# Editing a minibinder against a Paenibacillus HEAT repeat protein

The target was a HEAT repeat domain-containing protein from Paenibacillus.

Target sequence: MENGKYEEIQKYDKDFAIQELKLGDDKRIINALLGLALNEQDWMWVQDICIQFSNHSNYNVRGIAILCFGHLARIHGQLETEKVLPIVKKALNDTNDFVRGQANSALDDIQFFSK

Starting binder sequence: EKEKLKKELEKLLKEAQKDPDSILRLIAKSEYRKIQELIEKGFLKEALKDLEEMKKNMEIKKKNKEEEKKQ

A model of the two together, with the target as the first chain:
Amino acid sequence: MENGKYEEIQKYDKDFAIQELKLGDDKRIINALLGLALNEQDWMWVQDICIQFSNHSNYNVRGIAILCFGHLARIHGQLETEKVLPIVKKALNDTNDFVRGQANSALDDIQFFSK
Amino acid sequence: EKEKLKKELEKLLKEAQKDPDSILRLIAKSEYRKIQELIEKGFLKEALKDLEEMKKNMEIKKKNKEEEKKQ
């Protein structure tokens, strides 16, 4: 019996997240990426999804994909840094300032948590 | 101190949740979880740095949205 605690909508559903990545608009894609990064145990699979979205034309989507590398490093203590660091470092020079901010944050998280 | 950072974070989240931009609200909630964890673990310099980045990102998104509406 769950109640009383602030369970901020923690109803994560993997199949729904995958569907939203394929069919959703930018907001739905962002929500799915965050849900996967915060809840999925298979960090390698989520990492590869975030790599795919890190080149998205919408700066909110690619910025959030970059932010999610930081979440994966924080939660799991590891990433395939040889694959991810070049992407994050490239994003430090993105044309969009939101993406550059997320790249800075993700790099800090990767360096602090994953090693 | 830890308590001061917690109060600042709560204030910032409340402000972010009033924004009509649903993407900004989702980002703020994700950052809130991260900063709260840093504070609880005692990483207060990192938490302060991230809290200031959260403020900056909210200001940037608000300004970009205002400029888009001028079109």
């Amino acid at each position: 019996m769950e109640n009383g605690k602030y369970e901020e909508i923690q109803k994560y559903d993997k199949d729904f997240a995958i569907q939203e990545l394929k069919l959703g608009d930018d907001k739905r894609i962002i929500n799915a990426l965050l849900g996967l990064a915060l809840n999925e145990q298979d960090w390698m699979w989520v990492q590869d999804i975030c790599i795919q979205f890190s080149n998205h034309s919408n700066y909110n989507v690619r910025g959030i994909a970059i932010l999610c590398f930081g979440h994966l490093a924080r939660i799991h203590g590891q990433l395939e840094t040889e694959k991810v660091l070049p992407i994050v470092k490239k994003a430090l020079n993105d044309t969009n300032d939101f993406v550059r901010g997320q790249a800075n944050s993700a790099l800090d998280d990767i360096q602090f948590f994953s090693k | 101190e830890k308590e001061k950072l917690k109060k600042e974070l709560e204030k910032l989240l409340k402000e972010a949740q009033k924004d009509p931009d649903s993407i900004l609200r989702l980002i703020a909630k994700s950052e809130y979880r991260k900063i709260q964890e840093l504070i609880e673990k005692g990483f207060l310099k990192e938490a302060l740095k991230d809290l200031e980045e959260m403020k900056k990102n909210m200001e940037i998104k608000k300004k970009n949205k205002e400029e888009e509406k001028k079109q």

All structures and binding outcomes described here were computed predictions, not measurements.

## Trial 1: K34R

The model suggested that K34R left affinity lower than in the starting design. On binder helix 2, K34 had rested against target R74 and formed a salt bridge with target D109. The variant could not be placed reliably, so its contacts were unknown. Arginine kept the positive charge, which suggested that side-chain shape also mattered. The starting design remained the current lead.

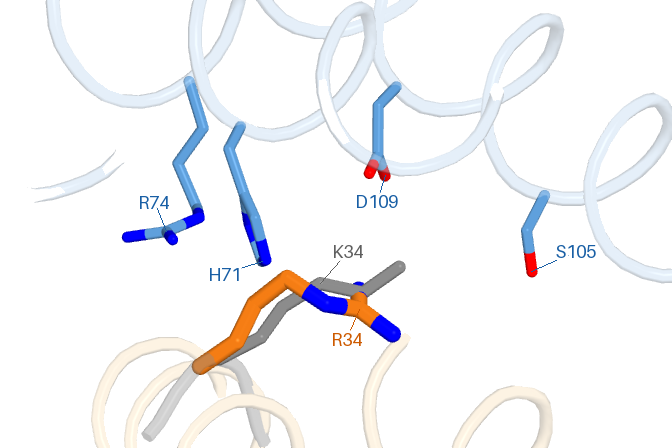
K34R laid onto the earlier pose, with the old side chain gray, the new one orange, and target H71, R74, S105 and D109 blue. The close-ups each come from a single predicted structure, whose polar contacts are dashed; the text follows the consensus of the predictions, so the two can differ.

## Trial 2: K29Y

Judged against the current lead, K29Y made little difference to predicted binding. On helix 2, lysine had only grazed target E8, whereas tyrosine lay against target I9. Binder S30 gained packing with target H71, but binder K49 lost its salt bridge to target D108. These changes may have cancelled out, and the edit was dropped.

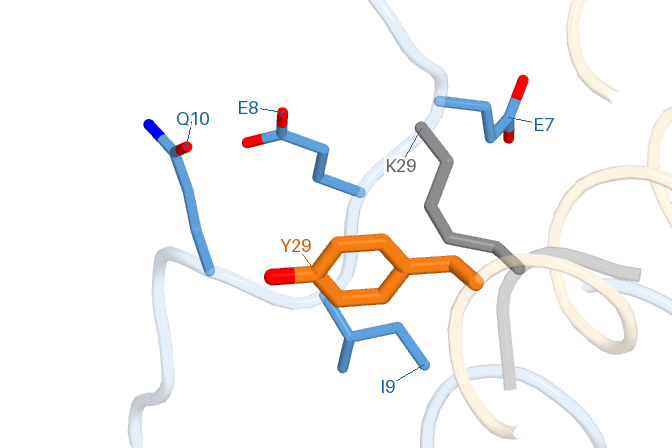
K29Y beside target E7, E8, I9 and Q10.

## Trial 3: E46R

E46R was predicted to be favorable for binding. The glutamate on helix 3 had leaned on target F112, and the arginine formed a salt bridge with target D109. A positive charge probably suited the acidic patch of target D108 and D109 better. Binder K29 also gained contact with target I9, and binder R33 a hydrogen bond to target N39. This variant became the current lead.

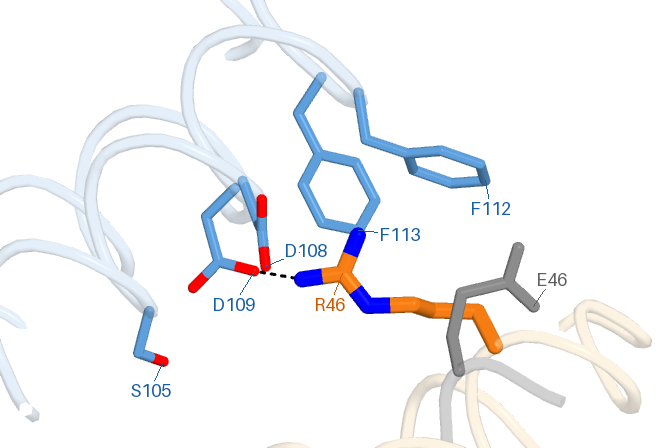
E46R with target D108, D109 and F112.

## Trial 4: S22E/R25Y/K29A

With S22E/R25Y/K29A, modelled binding stayed about the same. Along helix 2, E22 kept serine's contact with target K27 and added a salt bridge to it. Y25 exchanged arginine's salt bridge with target E7 for packing on that residue and hydrogen bonds to the target backbone at K5 and E7. A29 touched target Y6 as well as I9, and binder L13 and Y32 also reached Y6. The added contacts brought no net predicted gain, and the edits were set aside.

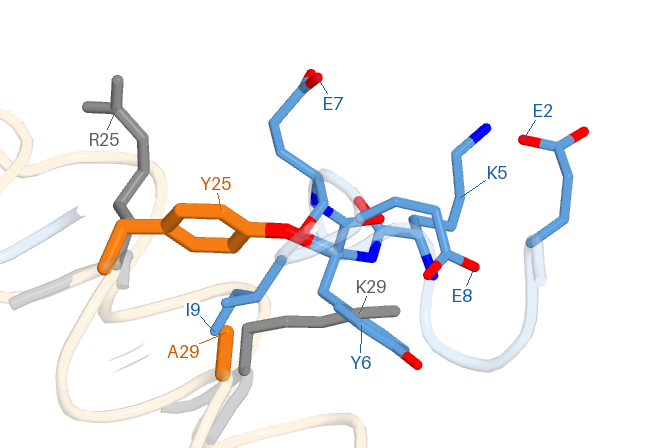
R25Y and K29A near target K5, Y6, E7 and I9.

## Trial 5: R25N/K34S

Under R25N/K34S, predicted affinity moved downward. Binder N25 made no lasting contact, while S34 still touched target R74 and hydrogen-bonded to it. The old side chains' salt bridges to target E7 and D109 were both gone, a plausible cause, although neither edit could be singled out. Neither was kept.

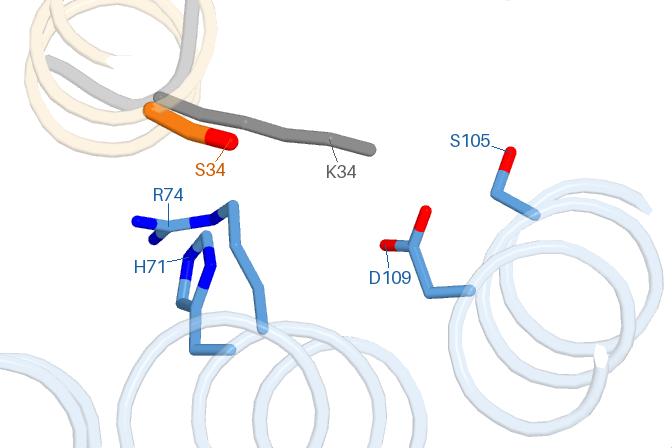
K34S with target H71, R74, S105 and D109.

## Trial 6: K29L/F43V

According to the model, K29L/F43V likely had little effect on binding. Leucine widened the contact at binder position 29 from target I9 to include E7 and E8. In the loop between helices 2 and 3, valine met target F112 as phenylalanine had, so a smaller hydrophobic group appeared adequate. The current lead was unchanged.

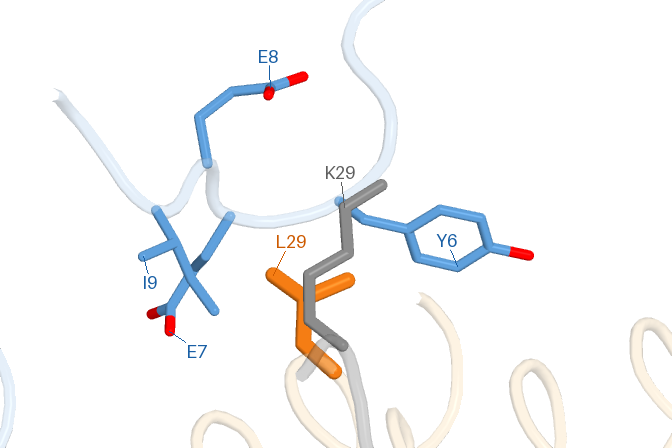
K29L beside target Y6, E7, E8 and I9.

## Trial 7: R25Y/K29S

The model left affinity roughly where it was after R25Y/K29S. Neither new side chain engaged the target steadily, giving up the salt bridge to target E7 and the packing on target I9. The binder shifted: its D21 gained a backbone hydrogen bond with target K27, its S30 settled against target H71, and its R33 lost the bond to target N39. This rearrangement may have offset the losses. The edits were not carried forward.

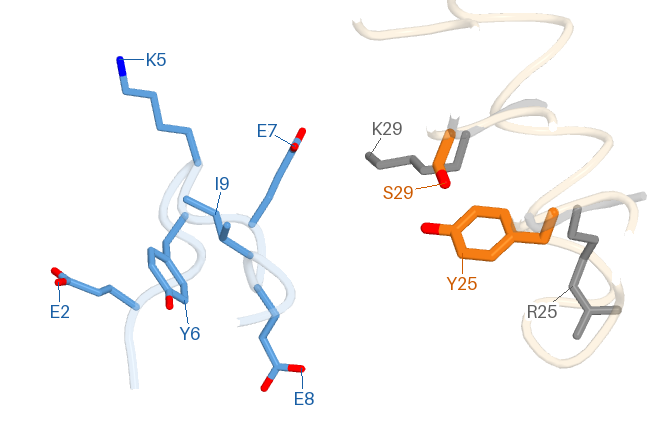
R25Y and K29S near target Y6, E7, E8 and I9.

## Trial 8: K34Y

Compared with the current lead, K34Y gave greatly diminished predicted binding. The edit removed the lysine that contacted target R74 and D109, and no dependable binding arrangement emerged. A bulky, neutral ring could not replace the salt bridge, and together with K34R this suggested a need for a slender, positive side chain. The edit was rejected.

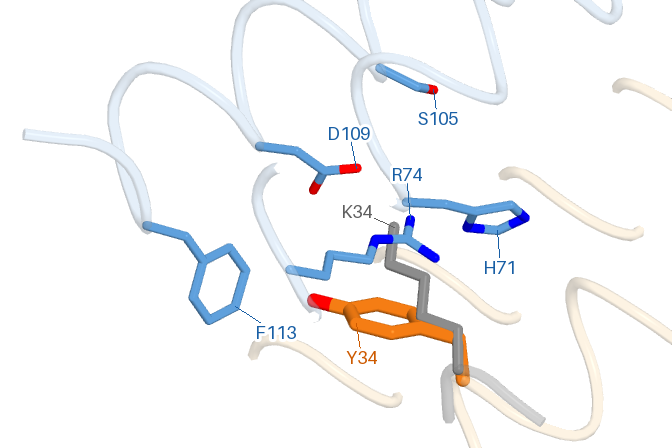
K34Y with target H71, R74, D109 and F113.

## Trial 9: I23D/S30Q

I23D/S30Q was strongly unfavorable in the prediction. On helix 2, I23 had sat against target I30 and N60, and S30 had hydrogen-bonded to target H71. The variant could not be positioned with confidence. Burying an aspartate or crowding the serine site with glutamine could each have been costly, but the two were not tested separately. Both were discarded.

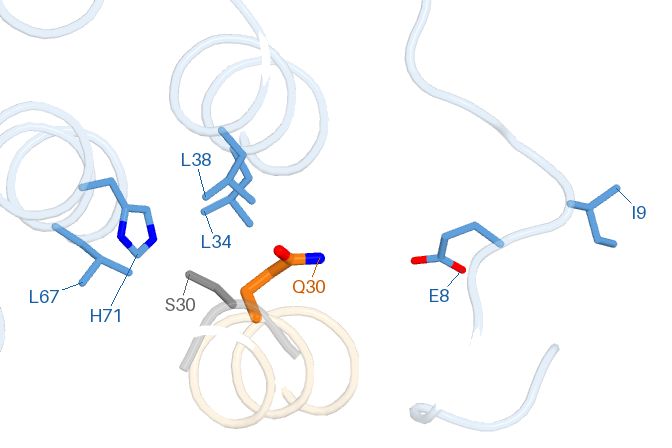
S30Q among target L34, L38, L67 and H71.

## Trial 10: R33I/N57Q

With R33I/N57Q, binding was expected to improve. On helix 2, isoleucine kept arginine's contact with target L38 but not its hydrogen bond to target N39. On helix 3, glutamine reached target G101, where the shorter asparagine had made no stable contact. Binder K61 also regained a hydrogen bond to target N60. A better hydrophobic match, longer reach or both may have helped. The pair joined the current lead.

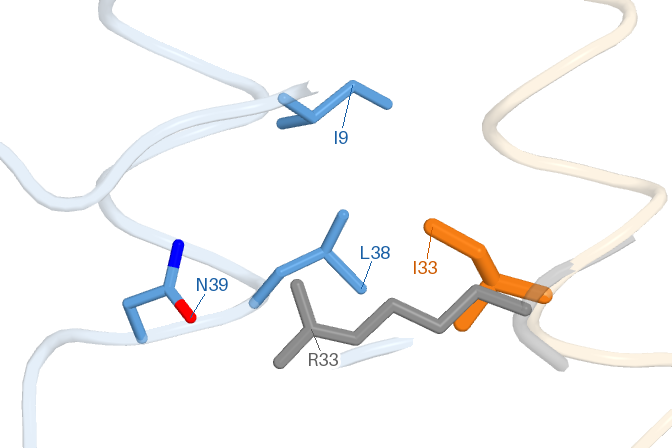
R33I beside target I9, L38 and N39.

## Trial 11: R25L

Under R25L, computed affinity fell. Arginine had both packed against target E7 and paired with its charge, whereas leucine found no steady partner. A short nonpolar group probably offered this acidic loop nothing in exchange, and binder R25 was retained.

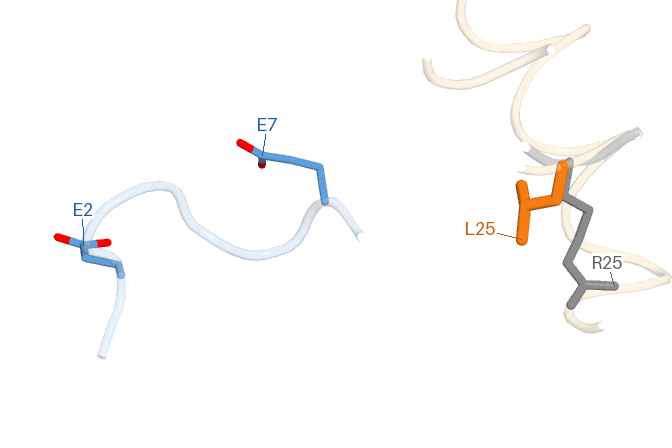
R25L with target E2 and E7.

## Trial 12: K4E

The model indicated that K4E likely left binding unaffected. This helix 1 position had no persistent target contact with either charge, which fitted the outcome. The edit was not adopted.

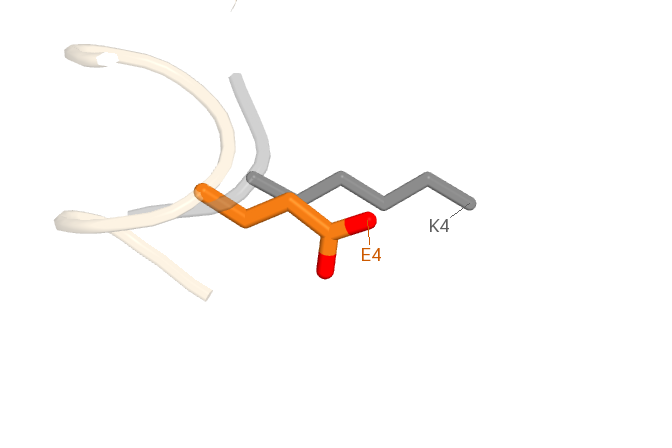
K4E, with no target residue close enough to be drawn.

## Trial 13: R25G

The model put affinity lower than before with R25G. Glycine lost both interactions with target E7. Despite some gains elsewhere, binder S22, E37 and L38 also lost packing against target K27, R74 and F113, respectively. Glycine may additionally have loosened helix 2, which carried all three. The current lead stood.

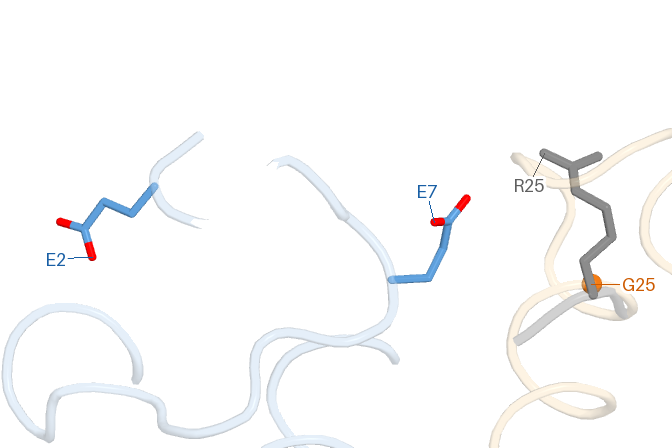
R25G with target E2 and E7.

## Trial 14: K63I

Relative to the current lead, K63I conferred no clear change in modelled binding. Neither side chain at this helix 3 position held a consistent target contact in this comparison. Binder R46 lost its packing against target F112, apparently at little cost. The edit was left out.

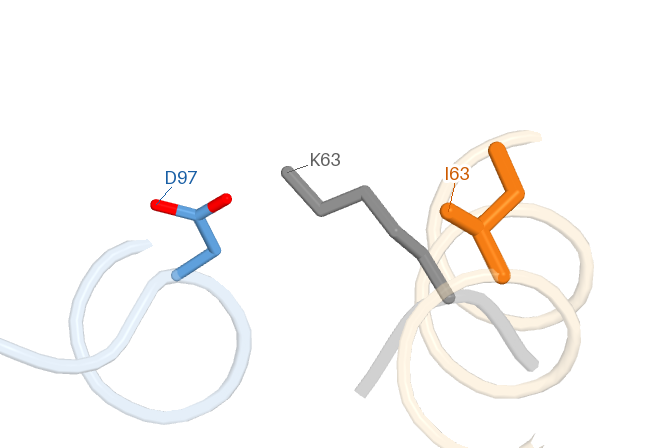
K63I near target D97.

## Trial 15: K41R/F43Y/K61Y

K41R/F43Y/K61Y was predicted to be highly favorable. On helix 2, R41 brushed target R74 and F113, where lysine had made no steady contact. Binder Y43 preserved the loop's contact with target F112. On helix 3, Y61 rested on target N60, replacing lysine's hydrogen bond to that residue and its packing on target F98. Binder I23 lost contact with target N60. These modest changes did not explain so large a gain, and no single edit could be credited. All three entered the current lead.

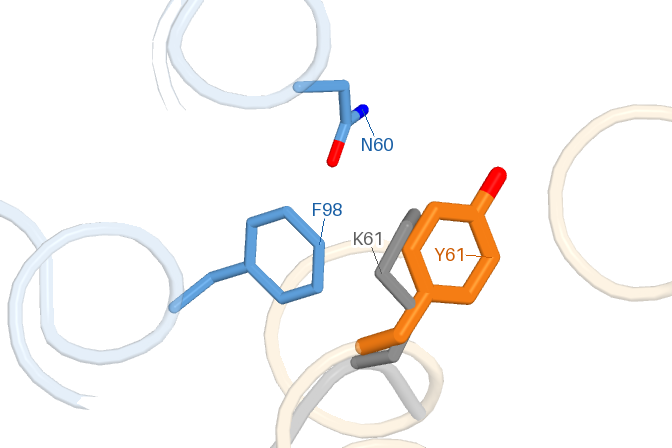
K61Y beside target N60 and F98.

## Trial 16: R25M/E31D

With R25M/E31D, binding was expected to be compromised. Methionine lost arginine's hold on target E7, while position 31 on helix 2 only skimmed target L67 with either acid. Among other rearrangements, binder Q57 lost a hydrogen bond to target Q102. R25L and R25G made position 25 the likelier cause, though E31D could have contributed. Both edits were dropped.

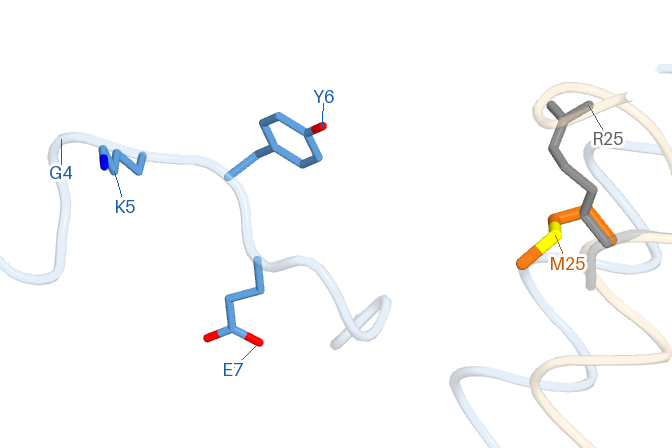
R25M near target G4, K5, Y6 and E7.

## Final design: R33I/K41R/F43Y/E46R/N57Q/K61Y

The best design overall came from trial 15 and included the edits of trials 3 and 10. It was predicted to bind far better than the starting design, with a confidently modelled interface.

Final binder sequence: EKEKLKKELEKLLKEAQKDPDSILRLIAKSEYIKIQELIERGYLKRALKDLEEMKKQMEIYKKNKEEEKKQ

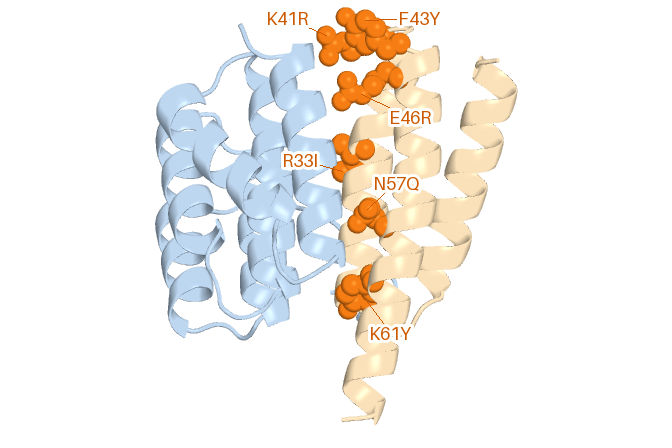
The whole final complex, with the target pale blue, the binder pale orange and side chains that differ from the start as orange spheres.

## What the predictions favored

Binder helix 2 carried much of the interface. The favored design placed hydrophobic side chains on the target's nonpolar patches: I23 on target I30, I27 on target I64 and F98, I33 on target L38, and L38 on target F113. Among them, the small S30 hydrogen-bonded to target H71, while binder R25, K34 and E37 paired with target E7, D109 and R74, respectively.

On helix 3, the predictions favored positive charge facing target D108 and D109, supplied by binder R46 and K49. Binder Q57 reached target G101 and Q102, and binder Y61 met target N60, although these two, like I33, were tested only alongside other edits. Binder loop position 43 contacted target F112 with aromatic or aliphatic side chains, and binder position 29 tolerated varied chemistry.

The predictions argued against replacing binder K34, even with arginine, and against combining aspartate at 23 with glutamine at 30. At binder position 25, leucine and glycine were unfavorable alone, as were asparagine and methionine in combinations. Only tyrosine broke even there, both times alongside a small residue at 29, so arginine remained the best-supported choice.